The surface that the binder covered was largely hydrophobic: one face of a helix, flanked by the N-terminal loop and the C-terminal strand. It belonged to a polymerase nucleotidyl transferase domain-containing protein from Methanosarcinales, and the binder was a nanobody.

Target sequence: MIDKTAIRDKVVRRFLAEKMDIIVSKFNSEKLTLFGSHAWGTPTDESDIDLIIVSDVFNGQKFTGRMAQFLKEVWFSEHIDAICYTPEEFDRKKRENDTVNKAAKNGISII

Starting nanobody: QVQLQESGGGLVQAGGSLRLSCAASGRTDSINLVGWFRQAPGKEREFVAAVLLIFDVTYNADSVKGRFTISRDNAKNTVSLQMNSLKPEDTAVYYCAAADRVTFKAEQYQYWGQGTQVTVSS

The predicted pose of the binder on its target:
């Protein structure tokens, strides 16, 4: 069945249309999850696009530099909050952190 | 588990139009991406277009931008490819394919149709 209800969110749709090529090619992410108001809330035009990115690309990189590197490659005109994990870190964080747990359970999986 | 069936292929003259359809059945709840690939004789399978179902976002290969439009019909559980301004080089077997994630690489699509022939004569 391919009859899924489309979510009408102009900002997220524009982001996915413009940036998925770069995300797939540069980060080869195992998982890309949308969370926060754009996933389960009532977003405004100024709401952040909240993302969790899971990729082996981040192995060996300090956590504190990963979001900056992601945003440099995937620059967008609206605010993006990108939390970047390796697969092992994500598995651990979804058990330890309430926000990550909620995103894993209730977020919208793009990848 | 998921079955995809293409329809709408055929013979058409250059400059003409054709509309392909892909019907999905089975356990389709894990599919997020439905797309089209094509393969001409002696060539590798080439990405044509795809739609990300949850956001209705479409992707097109550069070679078909402006000429082909992928769309979905939620009421009929189908994805269609409208092909306009057809050229002889569009001649190929067209395959519907589905994946659980956004990808443009054929080897990462999990489900495939049997293919439908499109032939564009000069």
């Amino acid at each position: 069945m391919i009859d899924k209800t489309a979510i009408r969110d102009k900002v997220v749709r524009r982001f996915l249309a413009e940036k998925m090529d770069i995300i797939v090619s540069k980060f080869n992410s195992e998982k890309l999850t949308l969370f926060g108001s754009h996933a389960w809330g009532t977003p405004t035009d100024e709401s952040d696009i909240d993302l969790i990115i899971v990729s082996d690309v981040f192995n060996g990189q300090k956590f504190t530099g990963r979001m900056a590197q992601f945003l440099k490659e995937v620059w967008f005109s609206e605010h993006i909050d990108a939390i970047c994990y390796t697969p092992e870190e994500f598995d651990r964080k979804k058990r330890e952190n309430d926000t990550v747990n909620k995103a894993a359970k209730n977020g919208i999986s793009i990848i | 588990q998921v079955q995809l069936q293409e329809s709408g292929g055929g013979l058409v003259q250059a400059g003409g139009s054709l509309r392909l359809s892909c019907a999905a059945s089975g356990r389709t709840d894990s599919i997020n991406l439905v797309g089209w690939f094509r393969q001409a004789p002696g060539k590798e399978r080439e990405f044509v277009a795809a739609v990300l179902l949850i956001f209705d976002v479409t992707y097109n290969a550069d070679s078909v931008k402006g000429r082909f439009t992928i769309s979905r019909d939620n009421a009929k559980n189908t994805v269609s490819l409208q092909m306009n301004s057809l050229k002889p080089e569009d001649t190929a077997v067209y395959y519907c394919a589905a994946a659980d994630r956004v990808t443009f690489k054929a080897e990462q699509y999990q489900y495939w149709g049997q293919g439908t022939q499109v032939t564009v004569s000069s």

Every structure and binding outcome here was computed, with no measured affinity behind it. Residues are numbered sequentially along each chain, not by an antibody scheme.

At the start, the nanobody's CDR1 and nearby framework lay along the target's N-terminal loop, CDR2 reached across to the helix, and CDR3 met the helix and the C-terminus. Each variant was made from the running best and compared with it.

The first substitution was V102->Y in CDR3, where valine rested against target M20. Binding with V102->Y was predicted to improve, and the variant became the running best. The tyrosine kept M20 and reached target V24 and I111, while its backbone hydrogen-bonded to that of target I110. In this setting, bridging helix and strand probably helped.

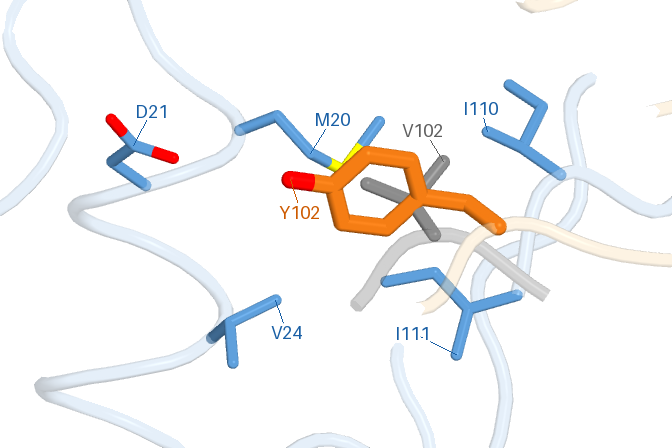
V102->Y is shown with the old side chain in gray, the new one in orange, and target M20, V24, I110 and I111 in blue. Throughout, dashed lines are the polar contacts of just the one model drawn; the text goes by what most predictions agree on, which may be fewer bonds.

I54->T and D56->G came together in CDR2. The isoleucine had touched target I7 and I108 and paired its backbone with I7; the aspartate had formed a salt bridge with target R8 and a backbone hydrogen bond to R13. When the pair was introduced into the running best, predicted binding declined sharply. No reliable pose emerged. Lost hydrophobic surface, lost charge pairing or a more flexible loop could each have contributed.

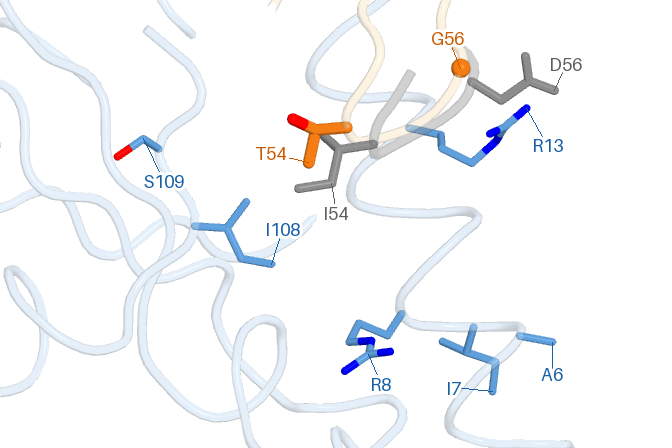
I54->T and D56->G are shown with target I7, R8, R13 and I108.

T28->L altered a CDR1 threonine that lay against target M1 and hydrogen-bonded to its backbone. By prediction, this was likely a major setback. The binder could not be placed with confidence. Leucine has no hydroxyl, so the loss of that hydrogen bond was a plausible cause.

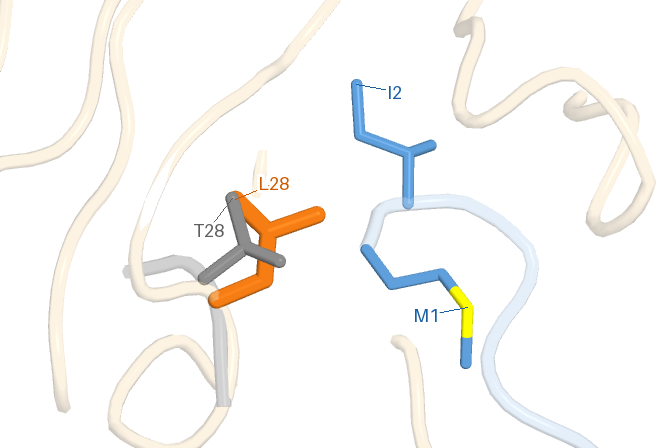
T28->L is laid onto the earlier design's pose, beside target M1 and I2.

V57->A shortened a CDR2 side chain that sat against R13, L16 and A17 on the target helix. For V57->A, binding was expected to fall steeply. The complex had no dependable arrangement, which suggested that alanine was too small to fill the space against the helix.

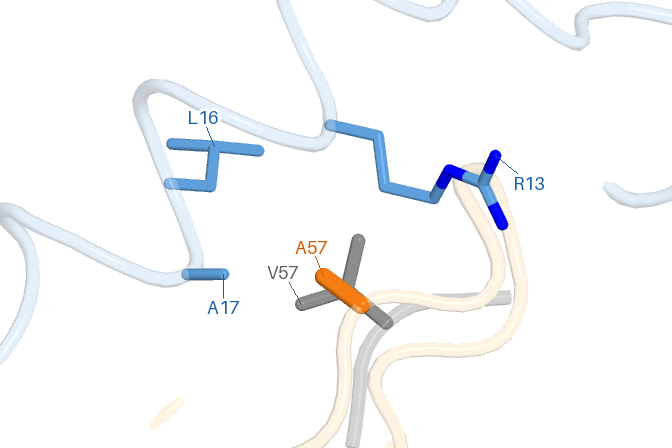
V57->A is shown with target R13, L16 and A17.

Y59->H replaced a CDR2 tyrosine that touched target L16 and M20 and hydrogen-bonded to the L16 backbone. With Y59->H, the modelled binder held the target far less firmly. Histidine kept M20 and hydrogen-bonded to target D21, which also gained a salt bridge from binder K65. However, the contacts with L16 disappeared, as did the bond from binder D56 to target R13. New polar contacts apparently could not replace tyrosine's reach to the helix backbone.

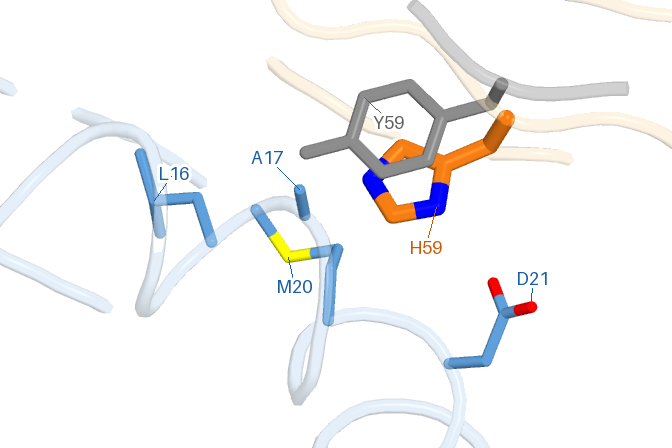
Y59->H is shown with target L16, M20 and D21.

Y59->V exchanged the same tyrosine, with its hold on target L16 and M20, for a short branched residue. Against the running best, the predicted advantage went heavily to the running best. Valine only grazed target M20 and D21. Binder K65 again paired with D21, but binder D62 brought a like charge close to it, and binder T28 lost its bond to target M1. Hydrophobicity without tyrosine's length and hydroxyl seemed insufficient.

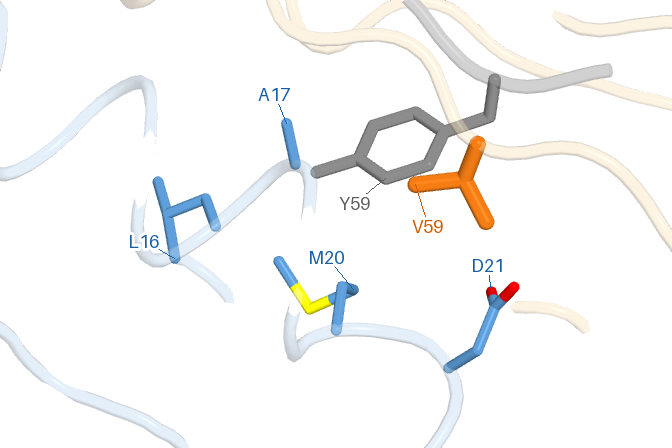
Y59->V is shown with target L16, M20 and D21.

Y102->N put a small amide where tyrosine covered target M20, V24 and I111 and paired its backbone with I110. Computed binding with Y102->N worsened greatly. No convincing pose was found. A polar group probably suited this patch poorly, since burying it sheds water without supplying good hydrogen-bond partners.

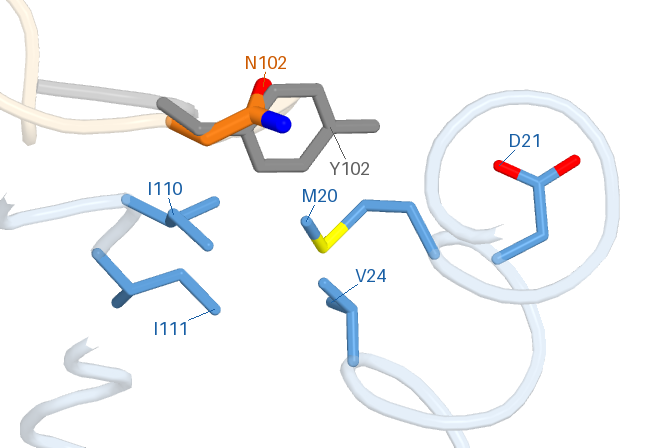
Y102->N is shown with target M20, V24, I110 and I111.

F55->Y added a hydroxyl to the CDR2 ring nestled among target I7, V12, R13, L16, L34, I108 and I110. When it was introduced, predicted binding improved, and this variant became the running best. Tyrosine kept the backbone bond to R13 and all those neighbours except L34. Elsewhere, binder Y102 gained packing against target I110, while binder I54 lost target I108 and binder D56 lost its salt bridge. The ring still filled the pocket, but the contacts did not clearly explain the gain.

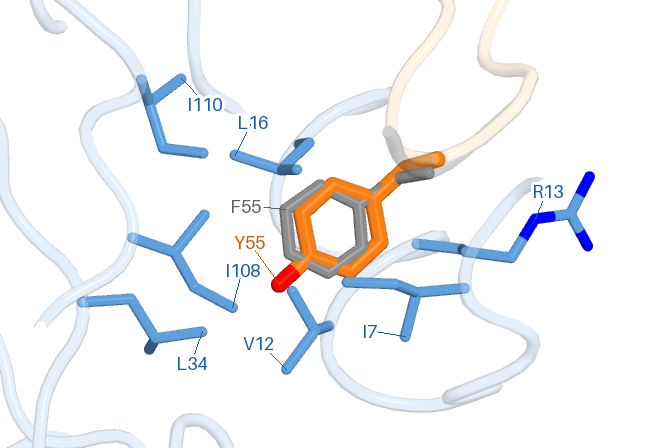
F55->Y is shown among target I7, V12, R13, L16, L34, I108 and I110.

L52->F enlarged a CDR2 leucine that only brushed target L16 and I110. The prediction marked it as a likely setback, and a large one. Phenylalanine settled against both residues, but binder Y55 lost its contact with I110. The added bulk may have crowded the neighbouring tyrosine, so closer packing at one position came at another's expense.

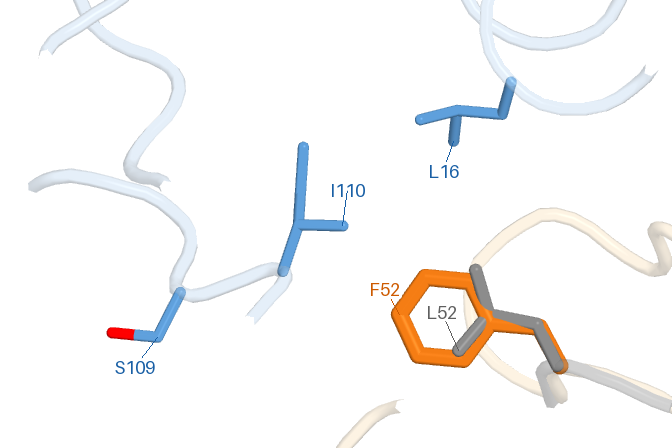
L52->F is shown with target L16, S109 and I110.

I54->L was combined with Y55->F. The isoleucine had rested on target I7, and the tyrosine had occupied the pocket between I7, the helix and the C-terminal strand. For this pair, binding was expected to fall. Leucine added target I108 and phenylalanine regained L34, while binder Y102 lost its packing on I110. Undoing the earlier tyrosine gain could have accounted for the decline, though the leucine's effect was not isolated.

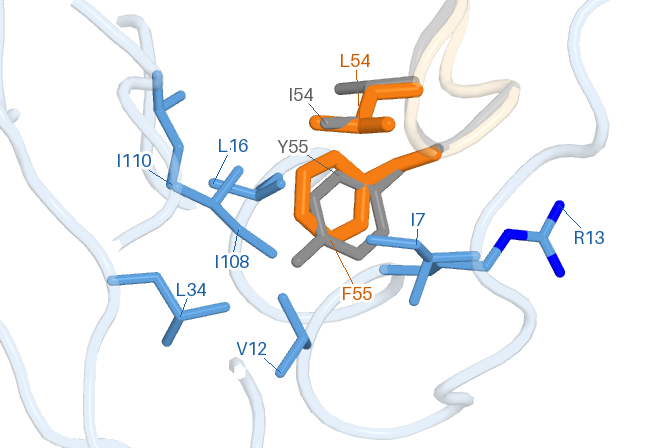
I54->L and Y55->F are shown with target I7, L16, L34, I108 and I110.

V57->T and Y59->L changed the valine on target R13, L16 and A17 along with the tyrosine on L16 and M20. With both, the binder was predicted to hold the target much less firmly. Its placement was uncertain. Threonine put a hydroxyl into a packing site and leucine removed one that had bonded to the helix; either might have been costly.

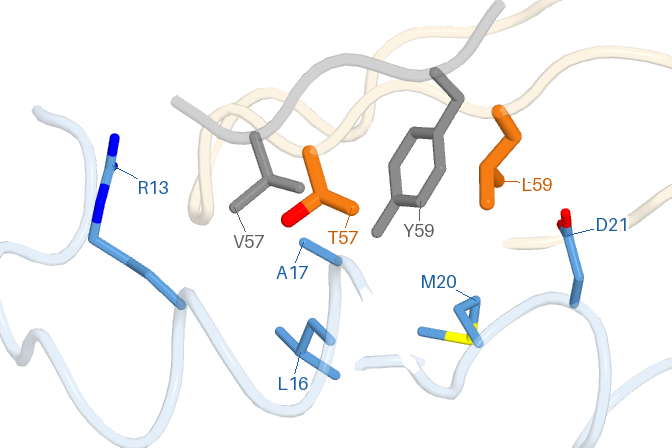
V57->T and Y59->L are shown with target R13, L16, A17 and M20.

L52->Y and Y55->R replaced the leucine at the edge of target L16 and I110 and the ring in the adjoining pocket. In the computed comparison, the advantage lay with the running best by a wide margin. No trustworthy pose resulted. A positive charge in a hydrophobic pocket beside target R13 was probably unfavorable, and a ring at position 52 may again have caused crowding.

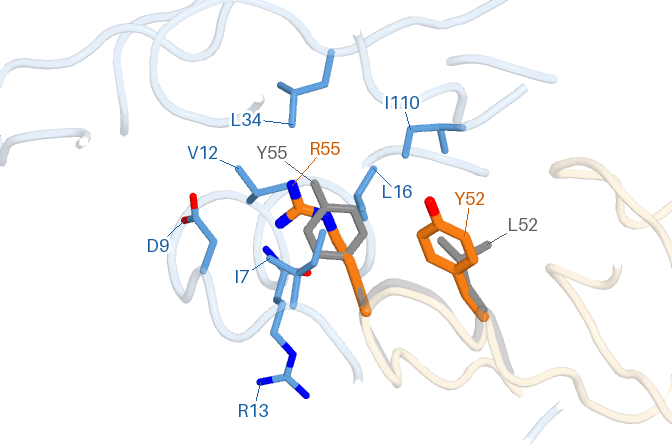
L52->Y and Y55->R are laid onto the earlier design's pose, with target I7, V12, R13, L16 and I110.

Y55->A and Y59->L removed both CDR2 tyrosines, one from the pocket and one from target L16 and M20. Modelled binding with this pair worsened severely. Alanine retained only target I7 and the backbone bond to R13, and leucine made no lasting contact. Binder L53 and I54 gained backbone bonds to target T5 and A6, while binder T28 and R72 lost theirs to M1 and K4. The rearranged grip on the loop apparently could not offset the missing rings.

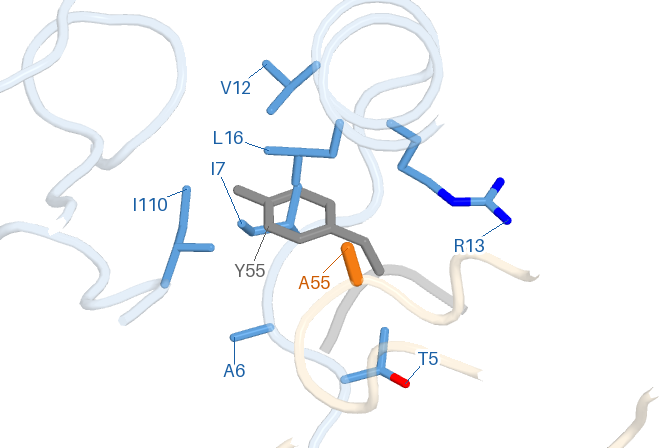
Y55->A is shown with target T5, A6, I7, R13 and L16.

Y102->R placed a positive charge where tyrosine lay across target M20, V24, I110 and I111. When it entered the running best, predicted binding declined drastically. The binder had no well-defined position. Despite its long aliphatic stem, arginine probably brought too much polarity to this patch.

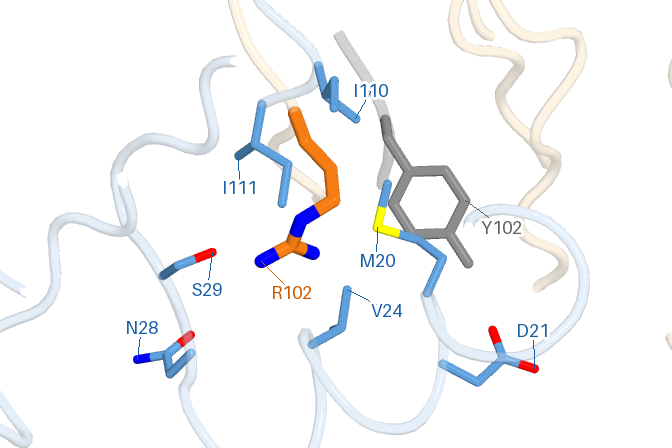
Y102->R is shown with target M20, V24, N28, I110 and I111.

N32->D changed a CDR1 asparagine that hydrogen-bonded to target K4. It was likely a serious setback, according to the calculation. No pose could be assigned with confidence. Aspartate might have been expected to pair with the lysine, so this contact did not explain the result.

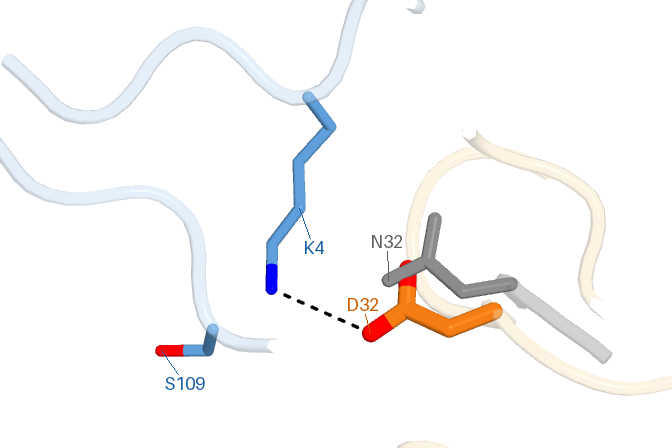
N32->D is shown with target K4 and S109.

Y102->D brought a negative charge to the tyrosine's site on target M20, V24, I110 and I111. For Y102->D, the model expected binding to fall a long way. The pose was unresolved. As with asparagine and arginine, polarity on a hydrophobic patch was the probable cause, perhaps compounded by repulsion from target D21.

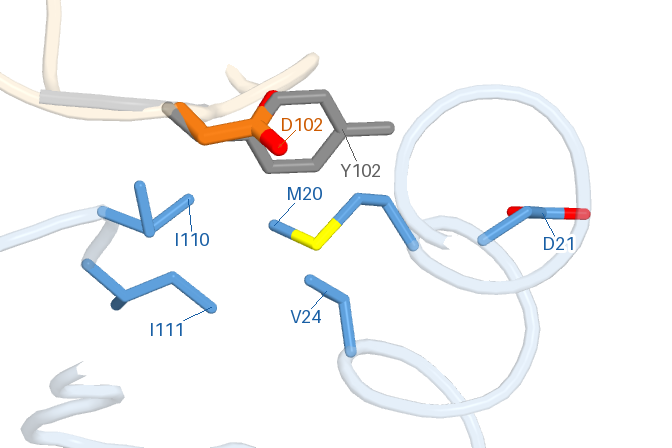
Y102->D is laid onto the earlier design's pose, with target M20, D21, V24, I110 and I111.

I54->L was paired with Y102->V, changing the isoleucine on target I7 and the tyrosine on M20, V24, I110 and I111. With these substitutions, the modelled binder held the target more firmly, and the variant became the running best. Leucine preserved the packing and backbone bond with I7. Valine kept M20 and the backbone bond with I110, binder F104 picked up target V24, and binder R101 was no longer near the like charge of target K31. These adjustments may have made the large ring dispensable, but neither substitution could be credited alone.

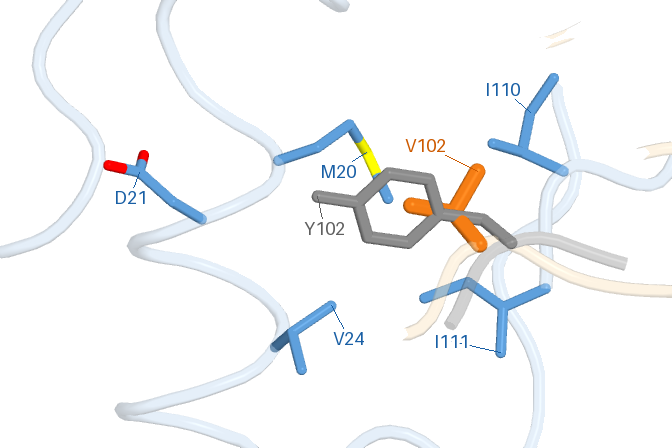
Y102->V is shown with target M20, V24, I110 and I111.

V57->P and Y59->M replaced the valine against target R13, L16 and A17 and the tyrosine against L16 and M20. Between this variant and the running best, predicted binding strongly favored the latter. No credible pose was obtained. Proline may have distorted the binder's backbone, and methionine had no hydroxyl to offer the helix.

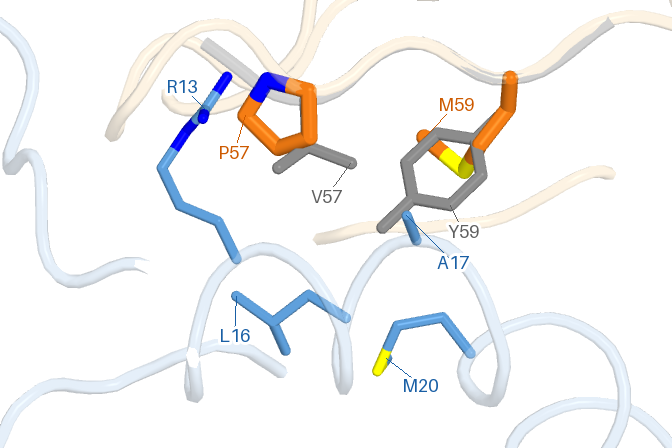
V57->P and Y59->M are laid onto the earlier design's pose, with target R13, L16, A17 and M20.

The best design overall carried I54->L and F55->Y, with position 102 back at its original valine. It was predicted to bind far better than the start, with a confidently modelled interface.

Final nanobody: QVQLQESGGGLVQAGGSLRLSCAASGRTDSINLVGWFRQAPGKEREFVAAVLLLYDVTYNADSVKGRFTISRDNAKNTVSLQMNSLKPEDTAVYYCAAADRVTFKAEQYQYWGQGTQVTVSS

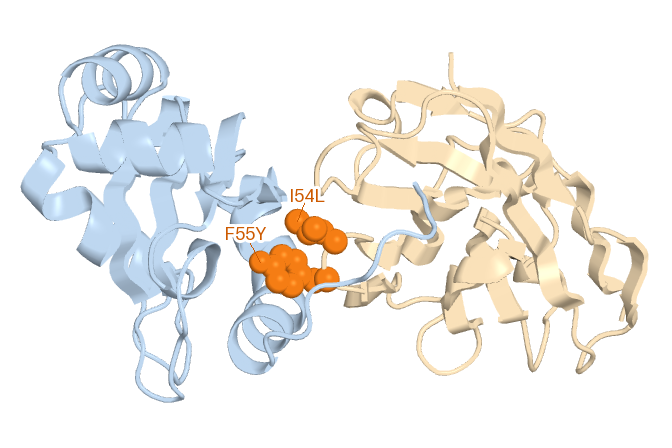
The whole final complex is shown with the target in pale blue, the binder in pale orange, and the side chains changed by I54->L and F55->Y as orange spheres.

The predictions favored an interface built around CDR2. Binder position 55 needed an aromatic ring, preferably tyrosine, in the pocket lined by target I7, V12, R13, L16 and I110. Leucine or isoleucine at 54 lay against target I7, while valine at 57 and tyrosine at 59 held the helix through packing and a hydrogen bond to its backbone. In CDR3, position 102 suited valine or tyrosine against target M20, depending on the accompanying residues. In CDR1, the hydrogen-bonding T28 and N32 were best retained. The predictions disfavored a ring at 52, smaller side chains at 57 or 59, and charged or small polar residues at 102.